The target is a bacterial polymerase beta nucleotidyltransferase domain-containing protein.

Target sequence: MKFEIKENLKNLRLETIEDLKRFLKEFFKNEQVNIYLFGSRAREDNTPFSDVDIGFLADHDISDKLVLLREVLEESNFPYKVDLVDLSSNGELLKIALKEGKRWL

Starting antibody Fv: VH: EVQLVQSGAEVKKPGSSVKVSCKASGYSFSKSQISWVRQAPGQGLEWMGEIITLFGTLYYAQKFQGRVTITADESTSTAYMELSSLRSEDTAVYYCARLGYRDGTLYDYWGQGTLVTVSS VL: NFMLTQPHSVSESPGKTVTISCTRSSGSIADDYVQWYQQRPGSAPTTVIYRDDNRPSGVPDRFSGSIDSSSNSASLTISGLKTEDEADYYCQSWDSNVNEYVFGGGTKLTVL

A model of the two together, with the target as the first chain:
Amino acid sequence: MKFEIKENLKNLRLETIEDLKRFLKEFFKNEQVNIYLFGSRAREDNTPFSDVDIGFLADHDISDKLVLLREVLEESNFPYKVDLVDLSSNGELLKIALKEGKRWL
Amino acid sequence: EVQLVQSGAEVKKPGSSVKVSCKASGYSFSKSQISWVRQAPGQGLEWMGEIITLFGTLYYAQKFQGRVTITADESTSTAYMELSSLRSEDTAVYYCARLGYRDGTLYDYWGQGTLVTVSS
Amino acid sequence: NFMLTQPHSVSESPGKTVTISCTRSSGSIADDYVQWYQQRPGSAPTTVIYRDDNRPSGVPDRFSGSIDSSSNSASLTISGLKTEDEADYYCQSWDSNVNEYVFGGGTKLTVL
Repeated sequence: MKFEIKENLKNLRLETIEDLKRFLKEFFKNEQVNIYLFGSRAREDNTPFSDVDIGFLADHDISDKLVLLREVLEESNFPYKVDLVDLSSNGELLKIALKEGKRWL
Repeated sequence: EVQLVQSGAEVKKPGSSVKVSCKASGYSFSKSQISWVRQAPGQGLEWMGEIITLFGTLYYAQKFQGRVTITADESTSTAYMELSSLRSEDTAVYYCARLGYRDGTLYDYWGQGTLVTVSS
Repeated sequence: NFMLTQPHSVSESPGKTVTISCTRSSGSIADDYVQWYQQRPGSAPTTVIYRDDNRPSGVPDRFSGSIDSSSNSASLTISGLKTEDEADYYCQSWDSNVNEYVFGGGTKLTVL
């Protein structure tokens, strides 16, 4: 079963990293999910072309929604590569995200 | 039943420190975050900081950086907030509040509040 | 760092609708979730809205939250006002640039 893309998501601009944050806020609006920026952009030692490392922490299974999100981003004109990580299943990355990341949402 | 029970009211002199406790029960202490929020008489709410109890990860409001210390003791399921170099402006009710471990937007339980009065 | 500005007070009659605004000083209100708290005199605050427009269990559906990007503000709307709704109301949002919560200054709601 495919999740339907909400109409309000189709109208969101998706060109900058700030646009990505706003997109994720709407994409997960009714989900109890914490979202972290981590990696070089959170440490502020990135280059302009660095990947965007995004971590997701939830108390429920979000794997299908992450698959959909990956497809939407891959089909978009968003200019950055986004690494999407389910922190609920990766304790080491969870520690990194909580320790040095920026909680976006 | 989840409860957060705070230590009793305190009267302090300027320049001293206060340490307020927040004892948690009814859930696994490590599966939460504890925030500290204060309210001066007749004033609004002011966020001071929080701790992710599992890892001891700390966030402090810039206003209190250097004066506030937040800690947690898992063996007693108790969070602490210590505020040093007290001034009359620090007279307030101090609250602890719980955020779920994986839900950082909902304070679902609050302590009863601790009145700290700073006077000469 | 941004600030959240609320009117100091609002009043309205029982049965009517009131809207309390929360204006963000810098960056977009749409970038971060907004929460709303109710505080009755002598009591700890309680959450009435979280994540912009979600109600915790037990909060009546006459409480609603909304975001307006054009005015860079959030709103708490209370319809069918009851005398028990007389309280102080605070908005709150997370500032992800500095990892801290920001509260609005609070609004006293009087139900006349």

All structures and binding effects described here are computed predictions, and none is an experimental finding.

## Variant 1: heavy R102N, light Y33E

Following heavy R102N and light Y33E (numbered sequentially along each chain), the complex shows impaired predicted binding, and the starting design remains the current lead. In the lead, heavy Arg102 rests against target Asp59, while light Tyr33 lies against target Lys25 and Leu105 and hydrogen-bonds to the Lys25 backbone. The variant cannot be placed reliably on the target. Both changes shorten a packing side chain, which may explain the loss, but their effects cannot be separated here.

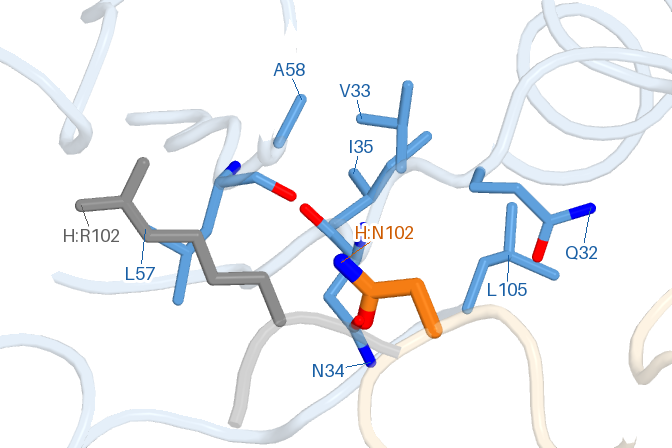
Heavy R102N laid onto the earlier design's pose near target Gln32, Asn34 and Leu57, with the old side chain gray, the new one orange and target residues blue. Only one of the repeated predictions is pictured each time, with dashes for its possible hydrogen bonds; the description keeps to bonds found in a majority of the models.

## Variant 2: light D31R, light R51D

Owing to light D31R and R51D, the modelled complex weakens sharply. In the current lead, light Asp31 forms a salt bridge with target Arg22, and light Arg51 hydrogen-bonds to the backbone of target Glu31 while lying against Gln32. No dependable pose emerges for the variant. Either charge reversal could be responsible: one sets an arginine opposite another arginine, and the other removes a hydrogen-bond donor.

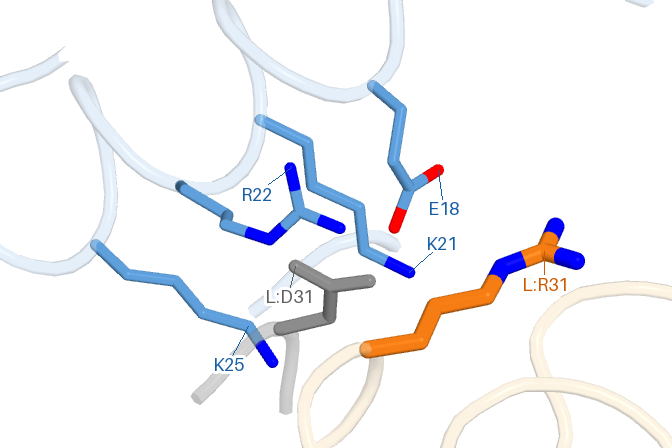
Light D31R beside target Glu18, Lys21, Arg22 and Lys25.

## Variant 3: heavy Y59F, light D32F

On this prediction, heavy Y59F with light D32F would make binding much weaker. Heavy Tyr59 only grazes target Leu98 in the current lead, whereas light Asp32 makes a salt bridge to target Lys21 and bonds through its backbone to target Lys25. The variant's binding geometry is uncertain. Trading a paired charge for a bulky hydrophobic ring among lysines is the likelier cause, although the lost tyrosine hydroxyl may also matter.

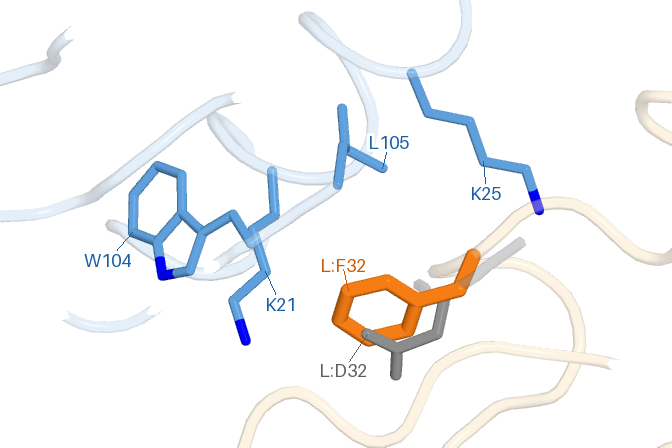
Light D32F among target Lys21, Lys25, Trp104 and Leu105.

## Variant 4: heavy Y101Q, light N99E

Carrying heavy Y101Q and light N99E, the binder improves in predicted binding and becomes the current lead. Heavy Tyr101 has no stable contact, and its replacement just reaches target Gln32 and Asp59. Light Asn99 skims target Gly101, Lys102 and Arg103, whereas the longer glutamate hydrogen-bonds to the Arg103 backbone. Elsewhere, heavy Lys31 settles against target Asp59 and light Ser28 gains a hydrogen bond to target Arg22. An acid plausibly suits the target's basic Lys102–Arg103 stretch, but the credit belongs to the two changes together.

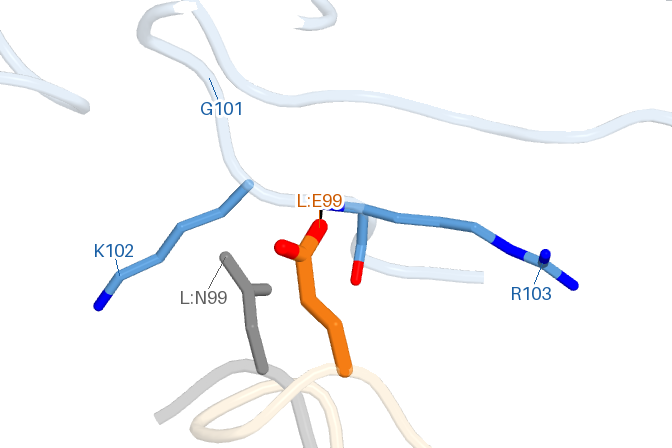
Light N99E next to target Gly101, Lys102 and Arg103.

## Variant 5: heavy L54R

Computed against the current lead, heavy L54R is positive for binding and is carried forward. Leu54, in CDR-H2, makes no lasting contact, while arginine extends to the fringe of target Ala58, Asp59 and Ser88. A long, positive side chain may benefit from the nearby aspartate and tolerate solvent better than leucine, though such light contacts explain little on their own.

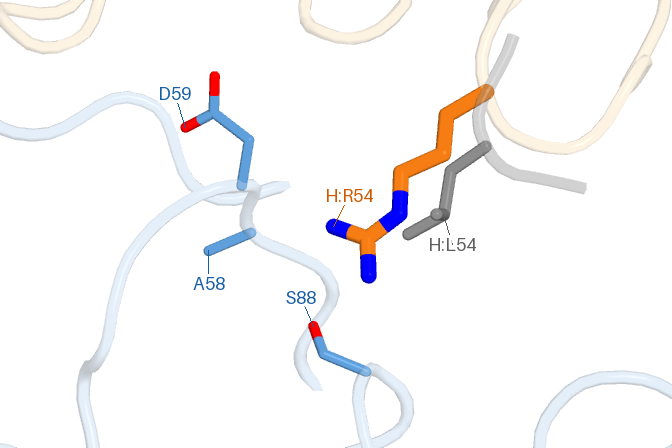
Heavy L54R near target Ala58, Asp59 and Ser88.

## Variant 6: heavy G100T

The heavy G100T variant is predicted to bind worse than the current lead and is dropped. At this CDR-H3 position, glycine and threonine both merely brush target Gln32, but the variant loses the hydrogen bond from light Arg51 to the backbone of target Phe28. A branched side chain may restrict a loop shape that glycine allows, with no new contact in return.

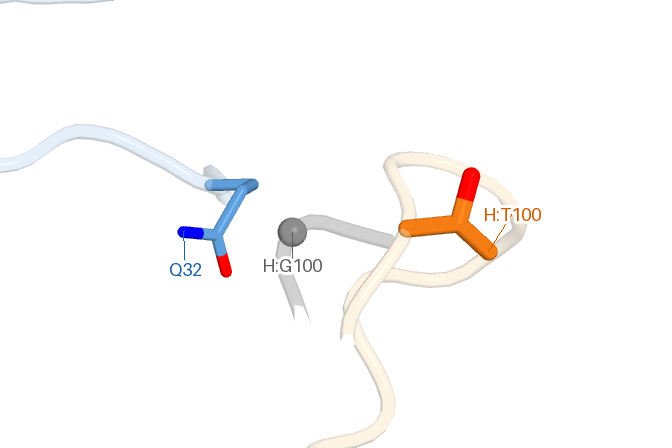
Heavy G100T beside target Gln32.

## Variant 7: heavy G104K

Following heavy G104K, the complex shows poorer predicted binding than the current lead. Gly104 in CDR-H3 sits at the edge of target Glu31 and Gln32. Lysine packs against both and adds a hydrogen bond to the backbone of target Asn30. However, light Arg51 loses its bonds to the target backbone at Phe28 and Glu31, and heavy Lys31 leaves target Asp59. The new side chain appears to disrupt more than it contributes.

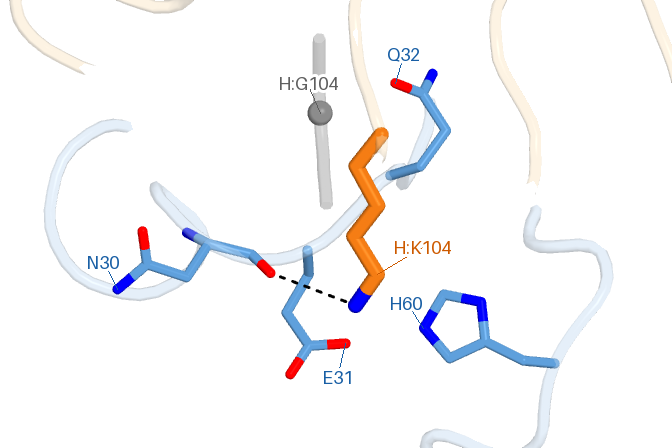
Heavy G104K with target Asn30, Glu31, Gln32 and His60.

## Variant 8: light Y33Q

Owing to light Y33Q, the predicted complex is far weaker than the current lead. Tyr33 in CDR-L1 spans target Lys25, Lys29 and Leu105 and hydrogen-bonds to the Lys25 backbone. Glutamine still meets Lys25 and Leu105 but gives up that bond and the Lys29 contact. A broad ring probably covers these aliphatic side chains in a way that a flexible amide cannot.

The heavy chain shifts too. Its Phe55 moves from target Leu57 to Leu98, its Tyr59 loses a hydrogen bond to target Tyr36, and its Lys31 comes off target Asp59.

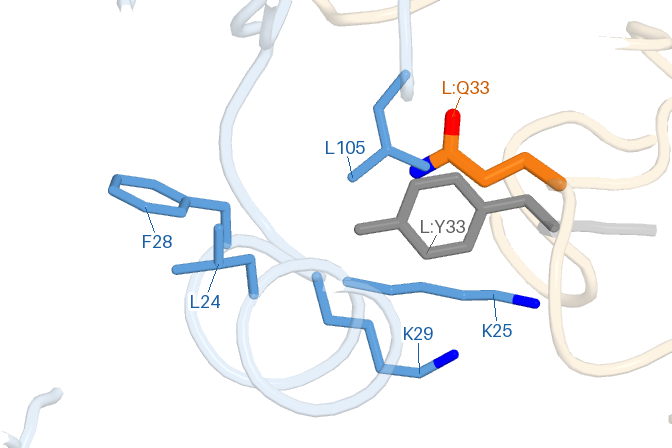
Light Y33Q among target Lys25, Phe28, Lys29 and Leu105.

## Variant 9: light Y33E

On this prediction, light Y33E alone would make binding much weaker than in the current lead. The change removes the ring that covers target Lys25, Lys29 and Leu105, along with its hydroxyl, and leaves no trustworthy pose to inspect. Glutamate might look attractive between two lysines, but the position seems to depend more on packing along their carbon chains than on matching their charge.

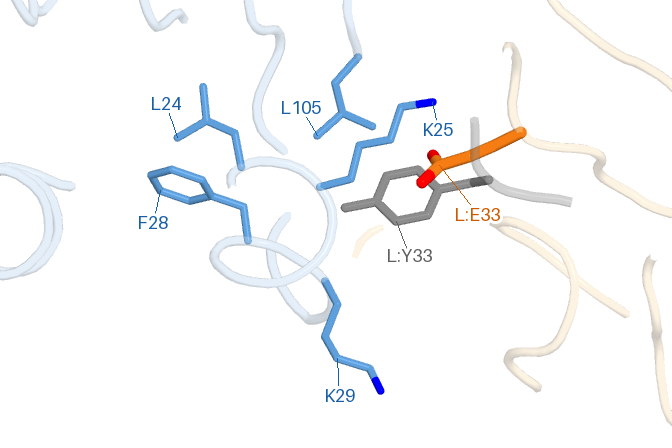
Light Y33E with target Leu24, Lys25, Phe28, Lys29 and Leu105.

## Variant 10: heavy F55M

Carrying heavy F55M, the binder is impaired in modelled binding relative to the current lead. Phe55 in CDR-H2 sits on target Leu57 and Leu94, whereas methionine lies along target Leu94, Lys95 and Leu98. Heavy Ile52 picks up target Leu57 and heavy Arg54 bonds to the backbone of target Ser88, but heavy Lys31 loses target Asp59 and light Arg51 loses its bond to target Phe28. A rigid ring may fit this leucine-rich patch better than a flexible chain, even a hydrophobic one.

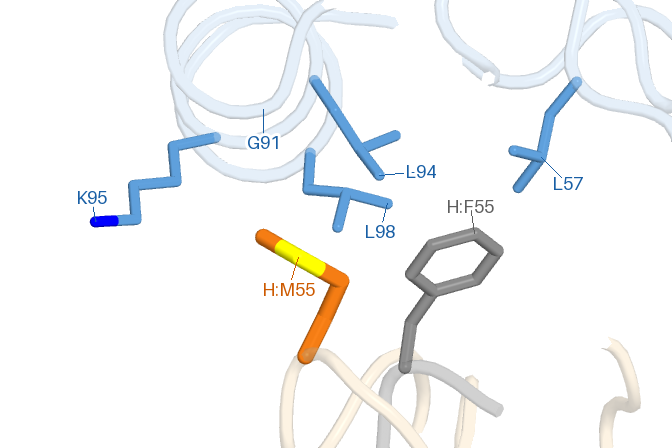
Heavy F55M beside target Leu57, Leu94, Lys95 and Leu98.

## Variant 11: heavy I52L, heavy Q101L

Computed against the current lead, heavy I52L with Q101L is flat for binding, and neither change is kept. Heavy Ile52 skims target Asn34 and Tyr36, and leucine adds only faint contact with target Leu57 and Arg103. Heavy position 101 grazes target Gln32 either way, so both sites look peripheral. Heavy Lys31 again parts from target Asp59, which suggests that this contact is not decisive.

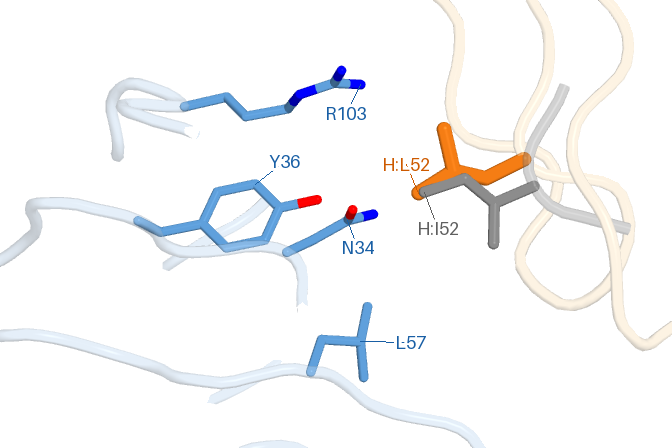
Heavy I52L near target Asn34, Tyr36, Leu57 and Arg103.

## Variant 12: heavy G104Q

The heavy G104Q variant is expected to bind less well than the current lead and is set aside. Glycine lightly touches target Glu31 and Gln32, and glutamine retains only the marginal Gln32 contact. As with lysine here, light Arg51 loses its bonds to the backbone of target Phe28 and Glu31, and heavy Lys31 loses target Asp59. The same disturbance from a charged and a neutral residue points to bulk or backbone flexibility as the cause.

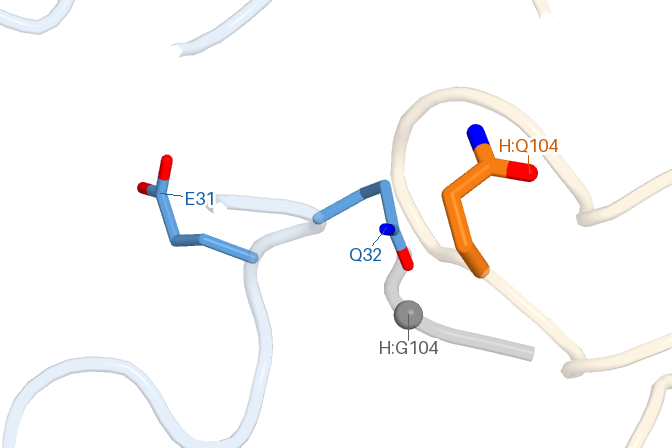
Heavy G104Q next to target Glu31 and Gln32.

## Variant 13: heavy T57V

Following heavy T57V, the complex shows improved predicted binding, and this variant becomes the current lead. Both residues at this CDR-H2 position rest on target Leu98. Valine keeps threonine's branched shape but has a methyl in place of the hydroxyl, which probably makes it a better partner for leucine. Across the interface, light Asn97 also gains a hydrogen bond to target Lys102.

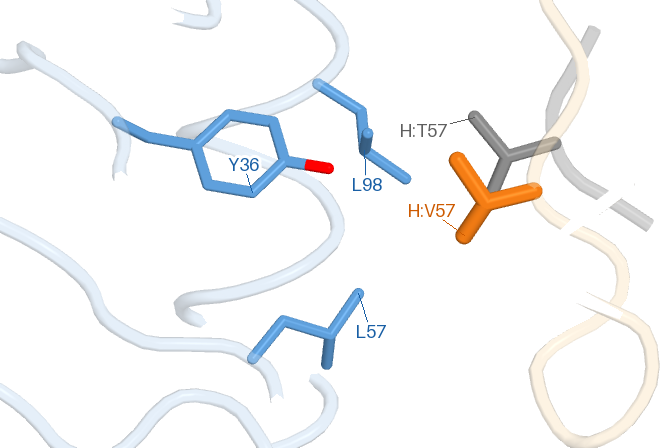
Heavy T57V with target Tyr36, Leu57 and Leu98.

## Variant 14: light R51Q, light N97W

With light R51Q and N97W, the modelled complex stays about as strong as before, so the current lead stands. Arg51 in CDR-L2 hydrogen-bonds to target Gln32 and to the target backbone at Phe28, Lys29 and Glu31. Glutamine preserves the packing against target Lys29 and bonds to the backbone of Asn30 and Glu31. In CDR-L3, tryptophan reduces Asn97's hydrogen bond with target Lys102 to a glancing contact.

Light Tyr33 gains a bond to the backbone of target Lys29, while light Asp32 loses its backbone bond to target Lys25. A neutral donor may be enough at light position 51, though the two changes could also be offsetting each other.

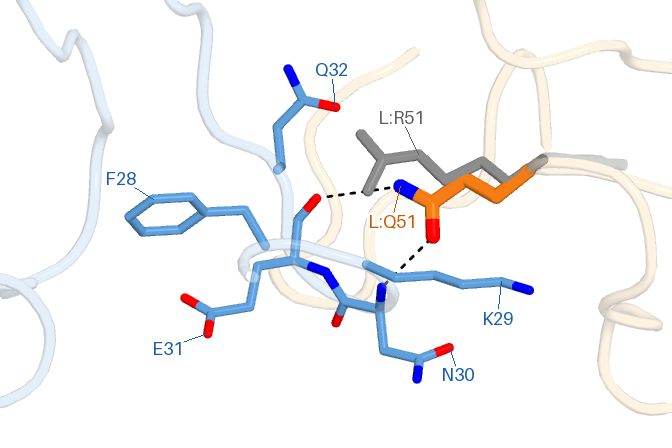
Light R51Q along target Phe28, Lys29, Asn30, Glu31 and Gln32.

## Variant 15: heavy Q33Y

On this prediction, heavy Q33Y would make binding essentially no different, and it is not adopted. Gln33 in CDR-H1 hardly reaches target Gln32 and Asn34, whereas tyrosine packs against and hydrogen-bonds to both. The contacts do not explain the flat result; the cost of stripping water from these polar groups may cancel the gain.

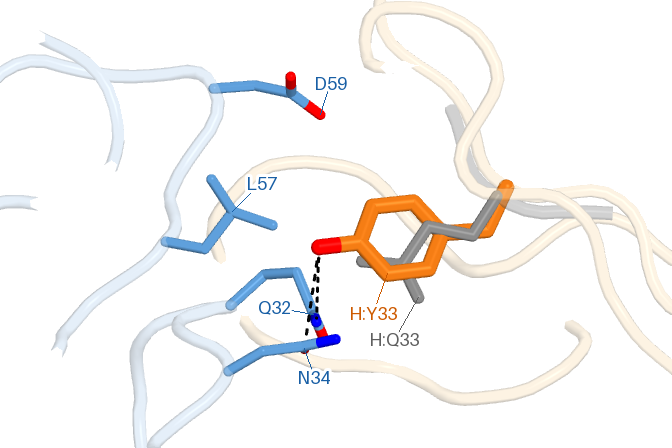
Heavy Q33Y near target Gln32, Asn34, Leu57 and Asp59.

## Variant 16: light Y33D

Carrying light Y33D, the binder falls far below the current lead in predicted binding. Aspartate lies against target Lys25 and forms a salt bridge with it, but lacks tyrosine's bond to that residue's backbone and its packing on target Lys29 and Leu105. Other hydrogen bonds disappear as well: light Asp32 to target Lys25, light Arg51 to target Gln32, and light Asn54 to target Asn30. Together with the glutamine and glutamate results, this suggests that even a well-placed charge cannot replace the tyrosine.

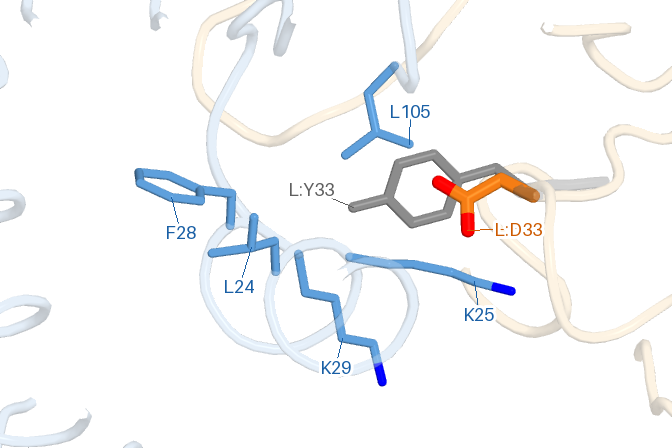
Light Y33D among target Lys25, Phe28, Lys29 and Leu105.

## Variant 17: heavy S30K

Computed against the current lead, heavy S30K is neutral for binding and is not carried forward. Ser30 in CDR-H1 just brushes target Asp59, and lysine finds no steady partner. It probably stays in solvent, gaining little from having an acid in the neighbourhood.

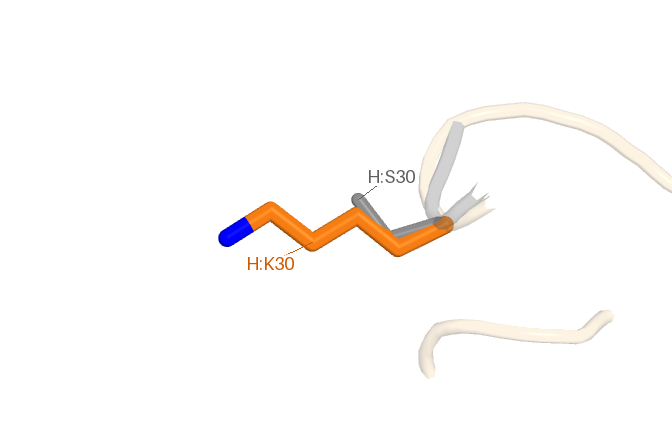
Heavy S30K, with no target residue close enough to be drawn.

## The best design and what the target favors

The best design is variant 13, which carries heavy L54R, T57V and Y101Q with light N99E. It is predicted to bind far better than the starting design, with a confidently modelled interface.

Final sequence: VH: EVQLVQSGAEVKKPGSSVKVSCKASGYSFSKSQISWVRQAPGQGLEWMGEIITRFGVLYYAQKFQGRVTITADESTSTAYMELSSLRSEDTAVYYCARLGQRDGTLYDYWGQGTLVTVSS VL: NFMLTQPHSVSESPGKTVTISCTRSSGSIADDYVQWYQQRPGSAPTTVIYRDDNRPSGVPDRFSGSIDSSSNSASLTISGLKTEDEADYYCQSWDSNVEEYVFGGGTKLTVL

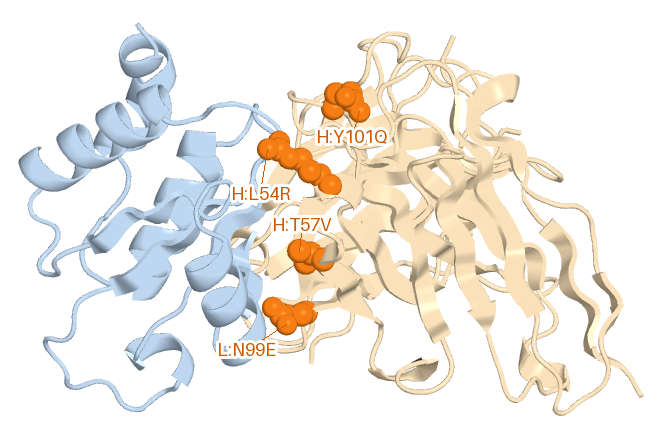
The whole final complex, with the target pale blue, the binder pale orange and side chains that differ from the start as orange spheres.

The predictions favor a light chain that meets the target's basic face with acids arranged around a tyrosine. Light Asp31, Asp32, Asp52 and Asp53 pair with target Arg22, Lys21, Lys25 and Lys29 respectively, while light Tyr33 packs across target Lys25, Lys29 and Leu105. Light position 51 appears to need a hydrogen-bond donor for the target backbone around Glu31. Light Trp94, Glu99 and Tyr101, joined by heavy Glu50 and Tyr59, surround target Arg103 with aromatic and acidic groups.

On the heavy chain, the predictions favor an aromatic ring at 55 and a small hydrophobic side chain at 57 for the patch formed by target Leu57, Leu94 and Leu98. They also favor arginine at heavy 54, which bonds to the backbone of target Asp59 in the final model, and glycine at heavy 100 and 104.

They argue against replacing light Tyr33 with a smaller polar or acidic residue, adding bulk at those glycines and, on the evidence of paired changes only, giving up the acids at light 31 and 32 or making light 51 acidic. Extra contacts alone are a poor guide to predicted binding, especially when they displace existing hydrogen bonds to the target's backbone.